A lone helix offers a binder no deep pocket, only a long, narrow surface on which greasy and polar side chains sit close together. That was the problem posed by the DUF904 domain-containing protein from Xanthomonadaceae: a partner had to cover leucines and alanines while accommodating the charges and hydrogen-bonding groups beside them.

Target sequence: MNPQLFPRQPRRMRQPPKEVLREQLVTAADELIRLRAENQRLRDAAHSTAEQLRAALAIAEGGQHGPIQPEDRQ

The starting binder was an 84-residue, three-helix miniprotein: SRRLRRKIRRAARKLERAVRSFERNSGGMATKRQKLRLARAMIRLYRLAIALLREKGSRKALATARRLAGHRRDVIREYRRIAA

This is the structural model for those sequences.
Amino acid sequence: MNPQLFPRQPRRMRQPPKEVLREQLVTAADELIRLRAENQRLRDAAHSTAEQLRAALAIAEGGQHGPIQPEDRQ
Amino acid sequence: SRRLRRKIRRAARKLERAVRSFERNSGGMATKRQKLRLARAMIRLYRLAIALLREKGSRKALATARRLAGHRRDVIREYRRIAA
Repeated sequence: MNPQLFPRQPRRMRQPPKEVLREQLVTAADELIRLRAENQRLRDAAHSTAEQLRAALAIAEGGQHGPIQPEDRQ
Repeated sequence: SRRLRRKIRRAARKLERAVRSFERNSGGMATKRQKLRLARAMIRLYRLAIALLREKGSRKALATARRLAGHRRDVIREYRRIAA
């Protein structure tokens, strides 16, 4: 168990540890929000890639015939 | 061609594995390695799909290929940001 990082004594006139802690927490939260947004963008891009591949394959495989025509396709 | 379609199916399976690996850690943060692996799989898959569409050559296929080329460039840009 790490020792406590902050004094538990009654507060004096100074507030710097509490204000510094608050700033550190806000900074960490902002970084987490940024990193989660990056993860979400990559996830969305991967799903979009899969969808676009499926559409591209349909176009390339001959999408003109509609369903089920036996064809001399390669 | 049939060879190109086989390459695409193989690349699609690689993308699925990269997504699964990425999602395994998505409750936390994906690692840099996972992010780069995912981006690389997307970039390759776009390249192969564009090649297939250009081989088909119809107006719709070529228009789609141009659209996918734009998306591929976007993923390459993101790859570089992550790798830096």

Nothing here was made or assayed, and all structures and outcomes are computational predictions. Each step mutated the incumbent, the best binder so far, and was judged against it.

The first step, K35E+H71F, was predicted to bind far more weakly. K35, on the binder's second helix, had packed against target E38 and L42 and formed a salt bridge with E38, while H71, on the third, had rested on target Q52. The variant had no reliable pose, but a glutamate facing E38 would be expected to turn attraction into repulsion.

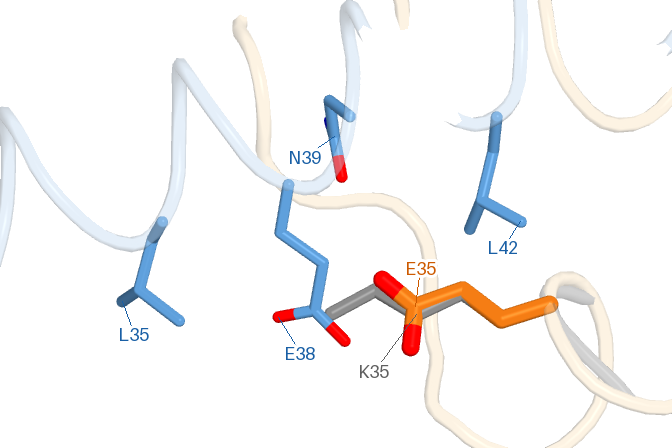
K35E laid onto the incumbent's pose near target E38 and L42, with the old side chain gray, the new one orange and target residues blue. Throughout, dashed lines are the polar contacts of just the one model drawn; the text goes by what most predictions agree on, which may be fewer bonds.

M42I+Y46R outperformed the starting design in silico and became the incumbent. On the second helix, isoleucine kept methionine's packing on target A45 and A46, though not on T49. Arginine kept tyrosine's packing and hydrogen bond at target T49 and added a hydrogen bond to S48. A long side chain with several donors plausibly suited these neighboring hydroxyls, although either mutation could have supplied the gain.

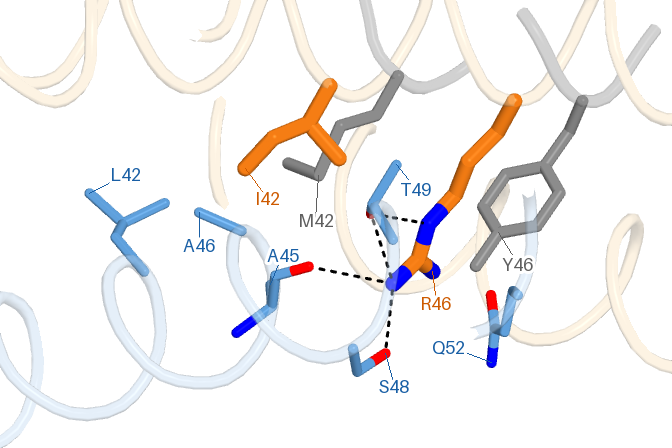
M42I+Y46R beside target A45, A46, S48 and T49.

E23R+L68N came out far behind in the prediction. E23, on the binder's first helix, had formed a salt bridge with target R43, and L68, on the third, had packed on target Q52. No dependable complex emerged. Setting arginine against arginine was a likely cost, and asparagine offered less nonpolar surface than leucine.

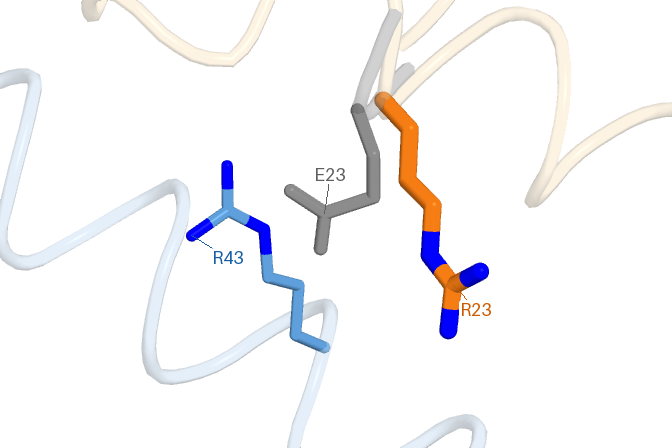
E23R beside target R43.

F22H+L45K was predicted to diminish binding. The binder's F22, on the first helix, had spanned target N39, L42 and R43, whereas histidine retained only R43. On the second helix, L45 had packed on target T49 and L53, which lysine merely grazed. Both replacements probably gave up useful hydrophobic coverage. Elsewhere, binder E23 lost its salt bridge, and the one to target E61 passed from binder R5 to R9.

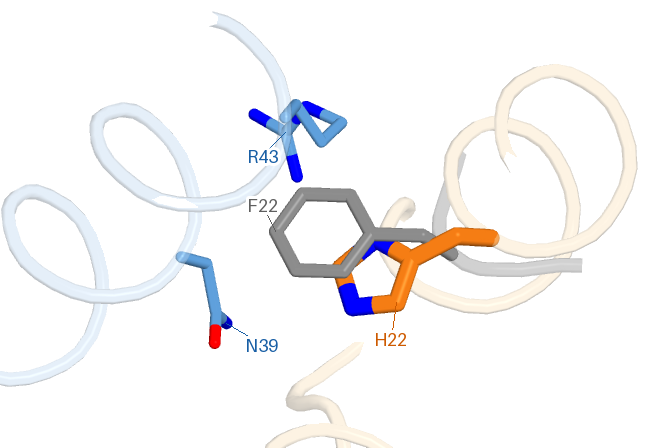
F22H near target N39 and R43, with the old binder laid onto the new pose.

With R46Q+L53R, the binder underperformed badly in silico. Its R46 had hydrogen-bonded to target S48 and T49, and its L53, farther along the second helix, had covered target A56 and I59. The model could not place the variant with confidence. Glutamine may have lacked the reach, and arginine would have brought a charge onto a nonpolar patch.

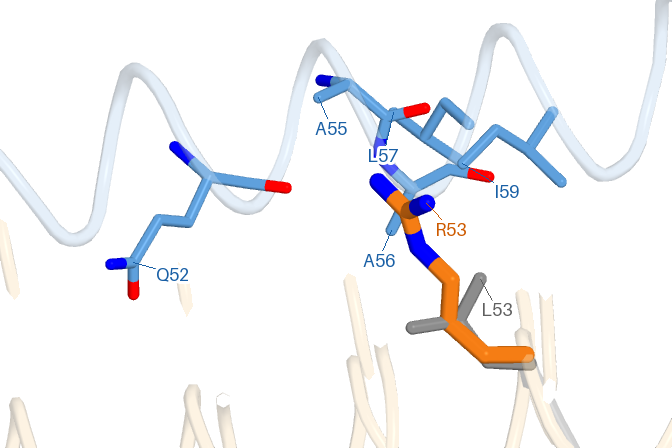
L53R laid onto the incumbent's pose near target A56 and I59.

A39L+A61I was predicted to weaken binding sharply. These alanines, on the binder's second and third helices, had made only glancing contact with target L42 and I59, respectively. Enlarging them left no trustworthy pose. Crowding at the interface or within the binder was possible, but such faint contacts did not explain the result.

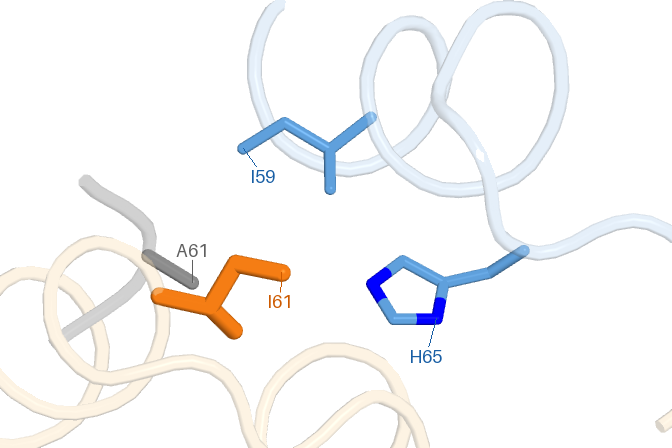
A61I near target I59 and H65.

M29R+L45Q fell well behind in the prediction. M29, in the loop after the binder's first helix, had lain against target L35 and R36, and L45 against target T49 and L53. No convincing arrangement was found. Arginine may have been repelled by target R36, while glutamine, like lysine earlier, put a polar group where leucine had covered a leucine.

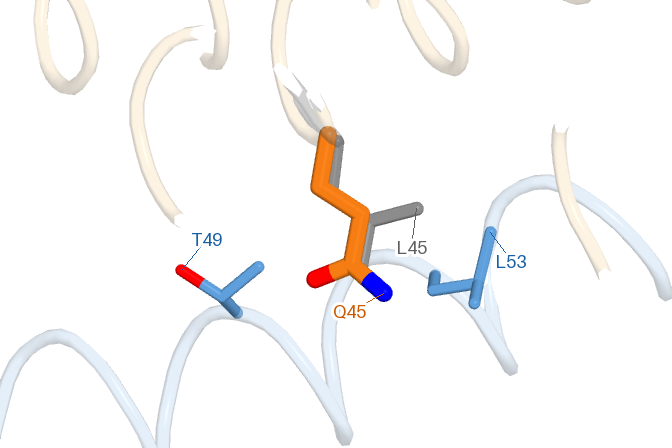
L45Q laid onto the incumbent's pose near target T49 and L53.

For L52R+L53M, the prediction was much weaker binding. These adjacent second-helix leucines had covered the end of the target helix, binder L52 on L57 and A60, and binder L53 on A56 and I59. The variant's position was uncertain. Methionine preserved the nonpolar character, making arginine's charge the more obvious suspect, though the two effects could not be separated.

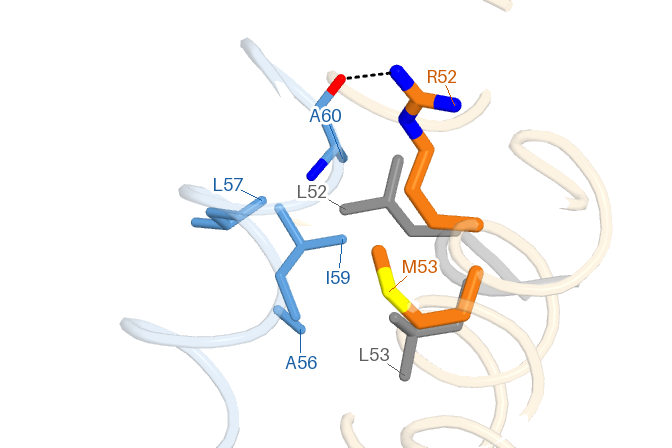
L52R+L53M beside target A56, L57, I59 and A60.

I42Y+K56R underperformed by a wide margin in silico. The binder's I42 had sat on target A45 and A46. Its K56, late in the second helix, had packed on target A60 and G63 and hydrogen-bonded to the G63 backbone. With no firm pose to inspect, one could only infer that tyrosine was too bulky over the alanines, or that arginine kept lysine's charge without its fit.

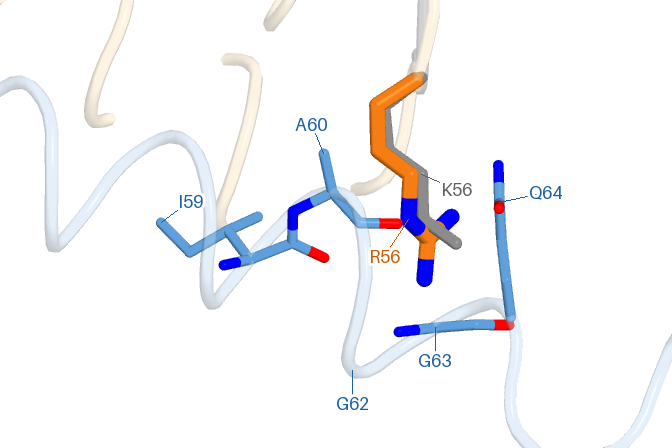
K56R laid onto the incumbent's pose near target A60 and G63.

L38I+L52Q was predicted to diminish binding greatly. On the binder's second helix, L38 had packed on target L42, and L52 on target L57 and A60. The complex could not be modelled reliably. Glutamine was another polar substitute on a greasy patch, and isoleucine, which branches closer to the backbone, need not fit where leucine does.

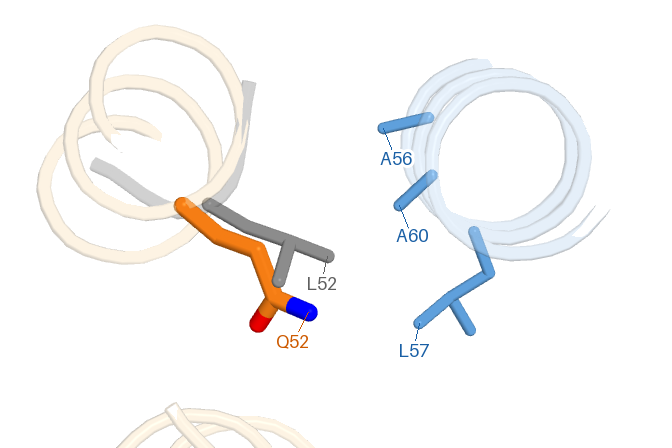
L52Q laid onto the incumbent's pose near target A56, L57 and A60.

M29L+A51E came out ahead in the prediction and was carried forward. Leucine in the binder's loop touched target L35 and R36, just as methionine had, and second-helix position 51 had no lasting target contact before or after. The contacts therefore did not account for the gain. Leucine's lower flexibility might have helped, as might a glutamate on a strongly positive binder.

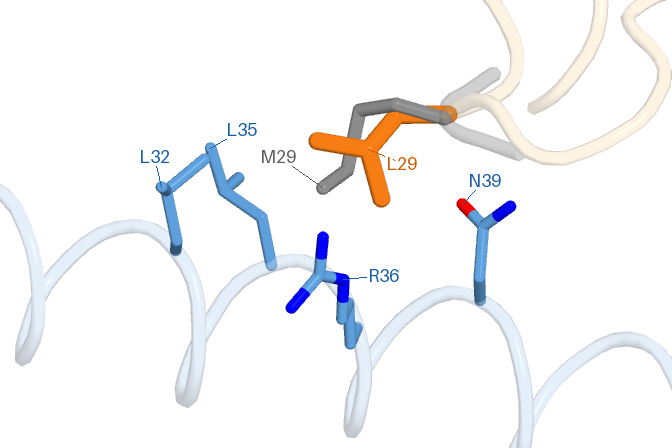
M29L among target L32, L35, R36 and N39.

R46W+A61S was predicted to bind much more weakly. In the incumbent, the binder's R46 had hydrogen-bonded to target S48, T49 and the backbone of A45. Tryptophan kept only the bond and packing at T49, suggesting that its ring could not replace arginine's spread of donors. Serine brushed target I59 as alanine had. The binder also lost the salt bridge from R5 to target E61 and the packing of K56 on target A60.

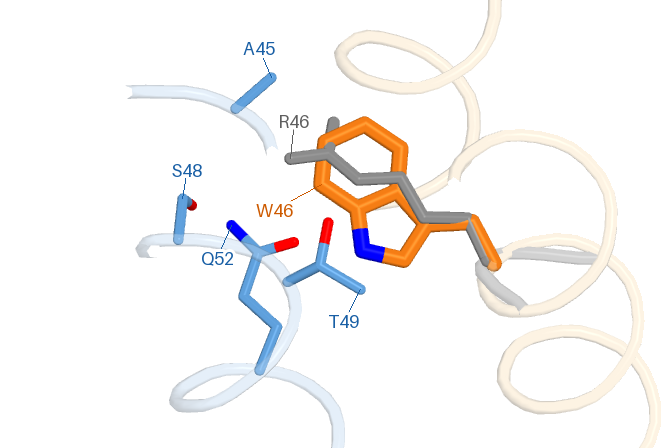
R46W near target A45, S48, T49 and Q52, with the old binder laid onto the new pose.

F22L+E23H markedly underperformed in silico. These first-helix neighbors had both engaged target R43, F22 by packing that extended to N39 and L42, and E23 through a salt bridge. No credible pose resulted. Losing the aromatic ring and the negative charge together probably loosened the hold on that arginine.

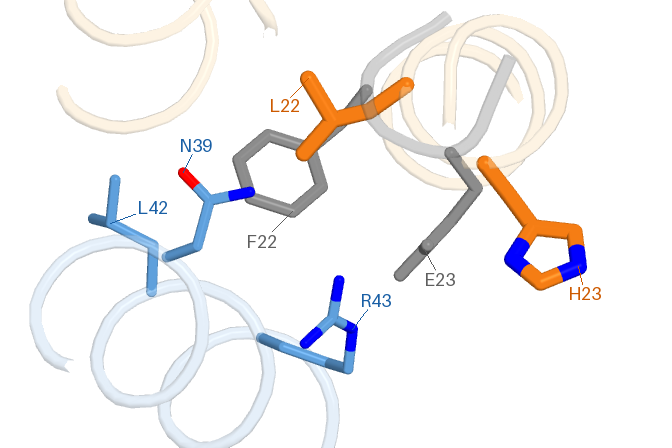
F22L+E23H laid onto the incumbent's pose near target N39, L42 and R43.

L29M+I82K finished far behind in the prediction. The restored methionine packed on target L32 and L35 instead of L35 and R36. Near the end of the binder's third helix, I82 had packed on target E38, but lysine made no persistent contact despite its complementary charge. Binder F22 also slipped off target R43. Since methionine had served in earlier incumbents, the lysine may have contributed substantially.

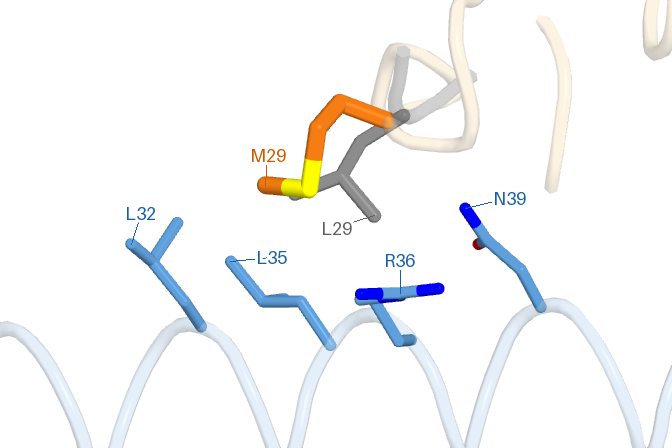
L29M among target L32, L35, R36 and N39.

F22L+L29I was predicted to diminish binding severely. Isoleucine kept the loop's contacts with target L35 and R36 and added L32, and the backbone of binder G27 gained a hydrogen bond to R36. However, leucine at position 22 reached only target N39 and R43, losing L42, and binder L15 came off target T49. The lost packing may have mattered more than the new contacts.

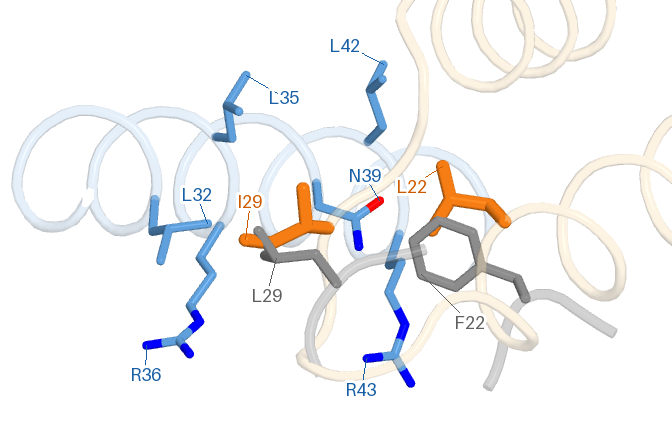
F22L+L29I beside target L32, L35, R36, N39, L42 and R43.

F22T+I82F trailed the incumbent heavily in silico. The binder's F22 had covered target N39, L42 and R43, and its I82 had leaned on target E38. The variant could not be positioned securely. Threonine was probably too small to span the first patch, and a ring at position 82 may have fitted poorly.

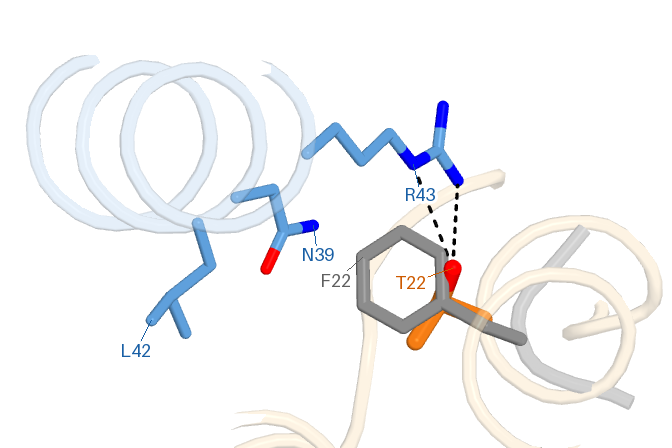
F22T near target N39, L42 and R43.

F22W+L29P was predicted to bind far less tightly. It altered both the ring over target N39, L42 and R43 and the loop residue on target L35 and R36, and no clear pose remained. Tryptophan may have been too large, or proline may have forced the loop's backbone out of shape.

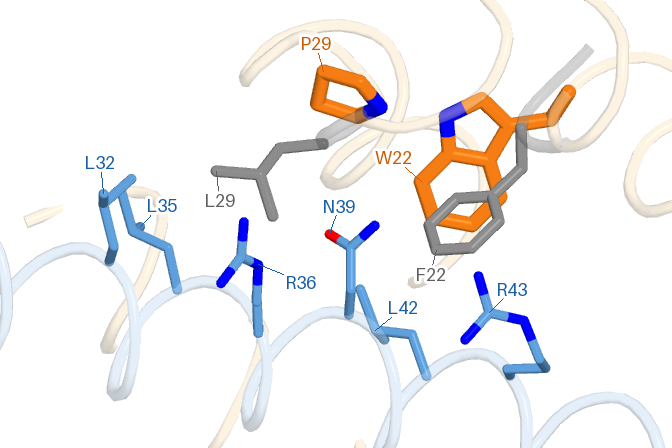
F22W+L29P laid onto the incumbent's pose near target L35, R36, N39, L42 and R43.

L15H+R67E was predicted to boost binding and replaced the incumbent. On the binder's first helix, L15 had packed on target T49, whereas histidine lay on target A46. Third-helix position 67 had no stable target contact with either residue. Binder L29 gained packing on target N39 and binder L52 on target A56, while binder R46 stopped packing on T49. A small resettling of the interface or the reduced positive charge could have been responsible.

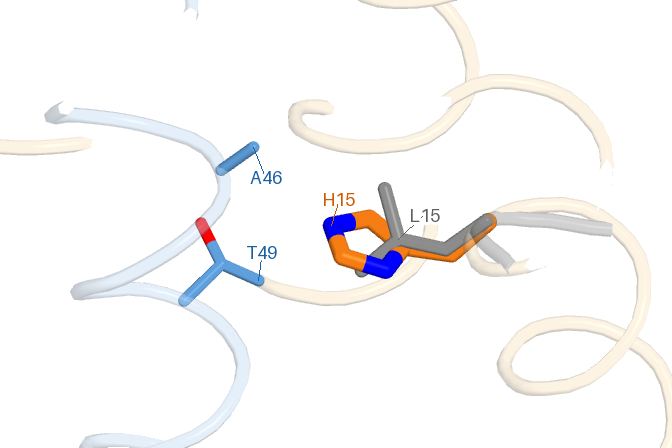
L15H near target A46 and T49, with the old binder laid onto the new pose.

That design was the best overall. It carried L15H+M29L+M42I+Y46R+A51E+R67E, had a confidently modelled interface and far outperformed the starting binder in silico.

Final sequence: SRRLRRKIRRAARKHERAVRSFERNSGGLATKRQKLRLARAIIRLRRLAIELLREKGSRKALATARELAGHRRDVIREYRRIAA

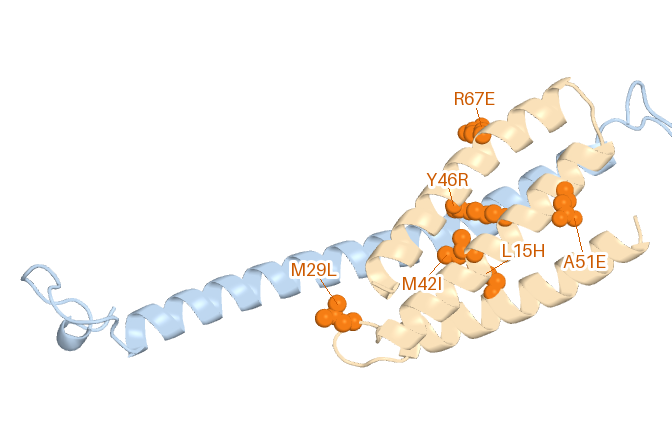
The final complex, with the target pale blue, the binder pale orange and side chains that differ from the start shown as orange spheres.

Because mutations came in pairs, the preferences at single positions remained inferences. The predictions favored a continuous nonpolar strip on the binder: L29 on target L35, L38 on target L42, I42 over the target's paired alanines, L45 on target T49 and L53, and the binder's L52 and L53 over target A56, L57, I59 and A60. Phenylalanine was preferred at binder position 22, spanning target N39, L42 and R43, and histidine was accepted at position 15.

Alongside that strip, the predictions favored matched polar partners. Binder R46 hydrogen-bonded to target S48, T49, Q52 and the A45 backbone, and the binder's loop backbone to target N39. Salt bridges joined binder E23 to target R43, binder K35 to target E38, binder R5 to target E61 and binder E78 to target R41. Glutamates at binder positions 51 and 67, away from the target, accompanied predicted gains. The changes to avoid, on this computed evidence, were reversing the charge at binder positions 23 or 35, making the leucines at 45, 52 or 53 polar, replacing F22 or R46, and adding bulk where the binder lay close to the helix.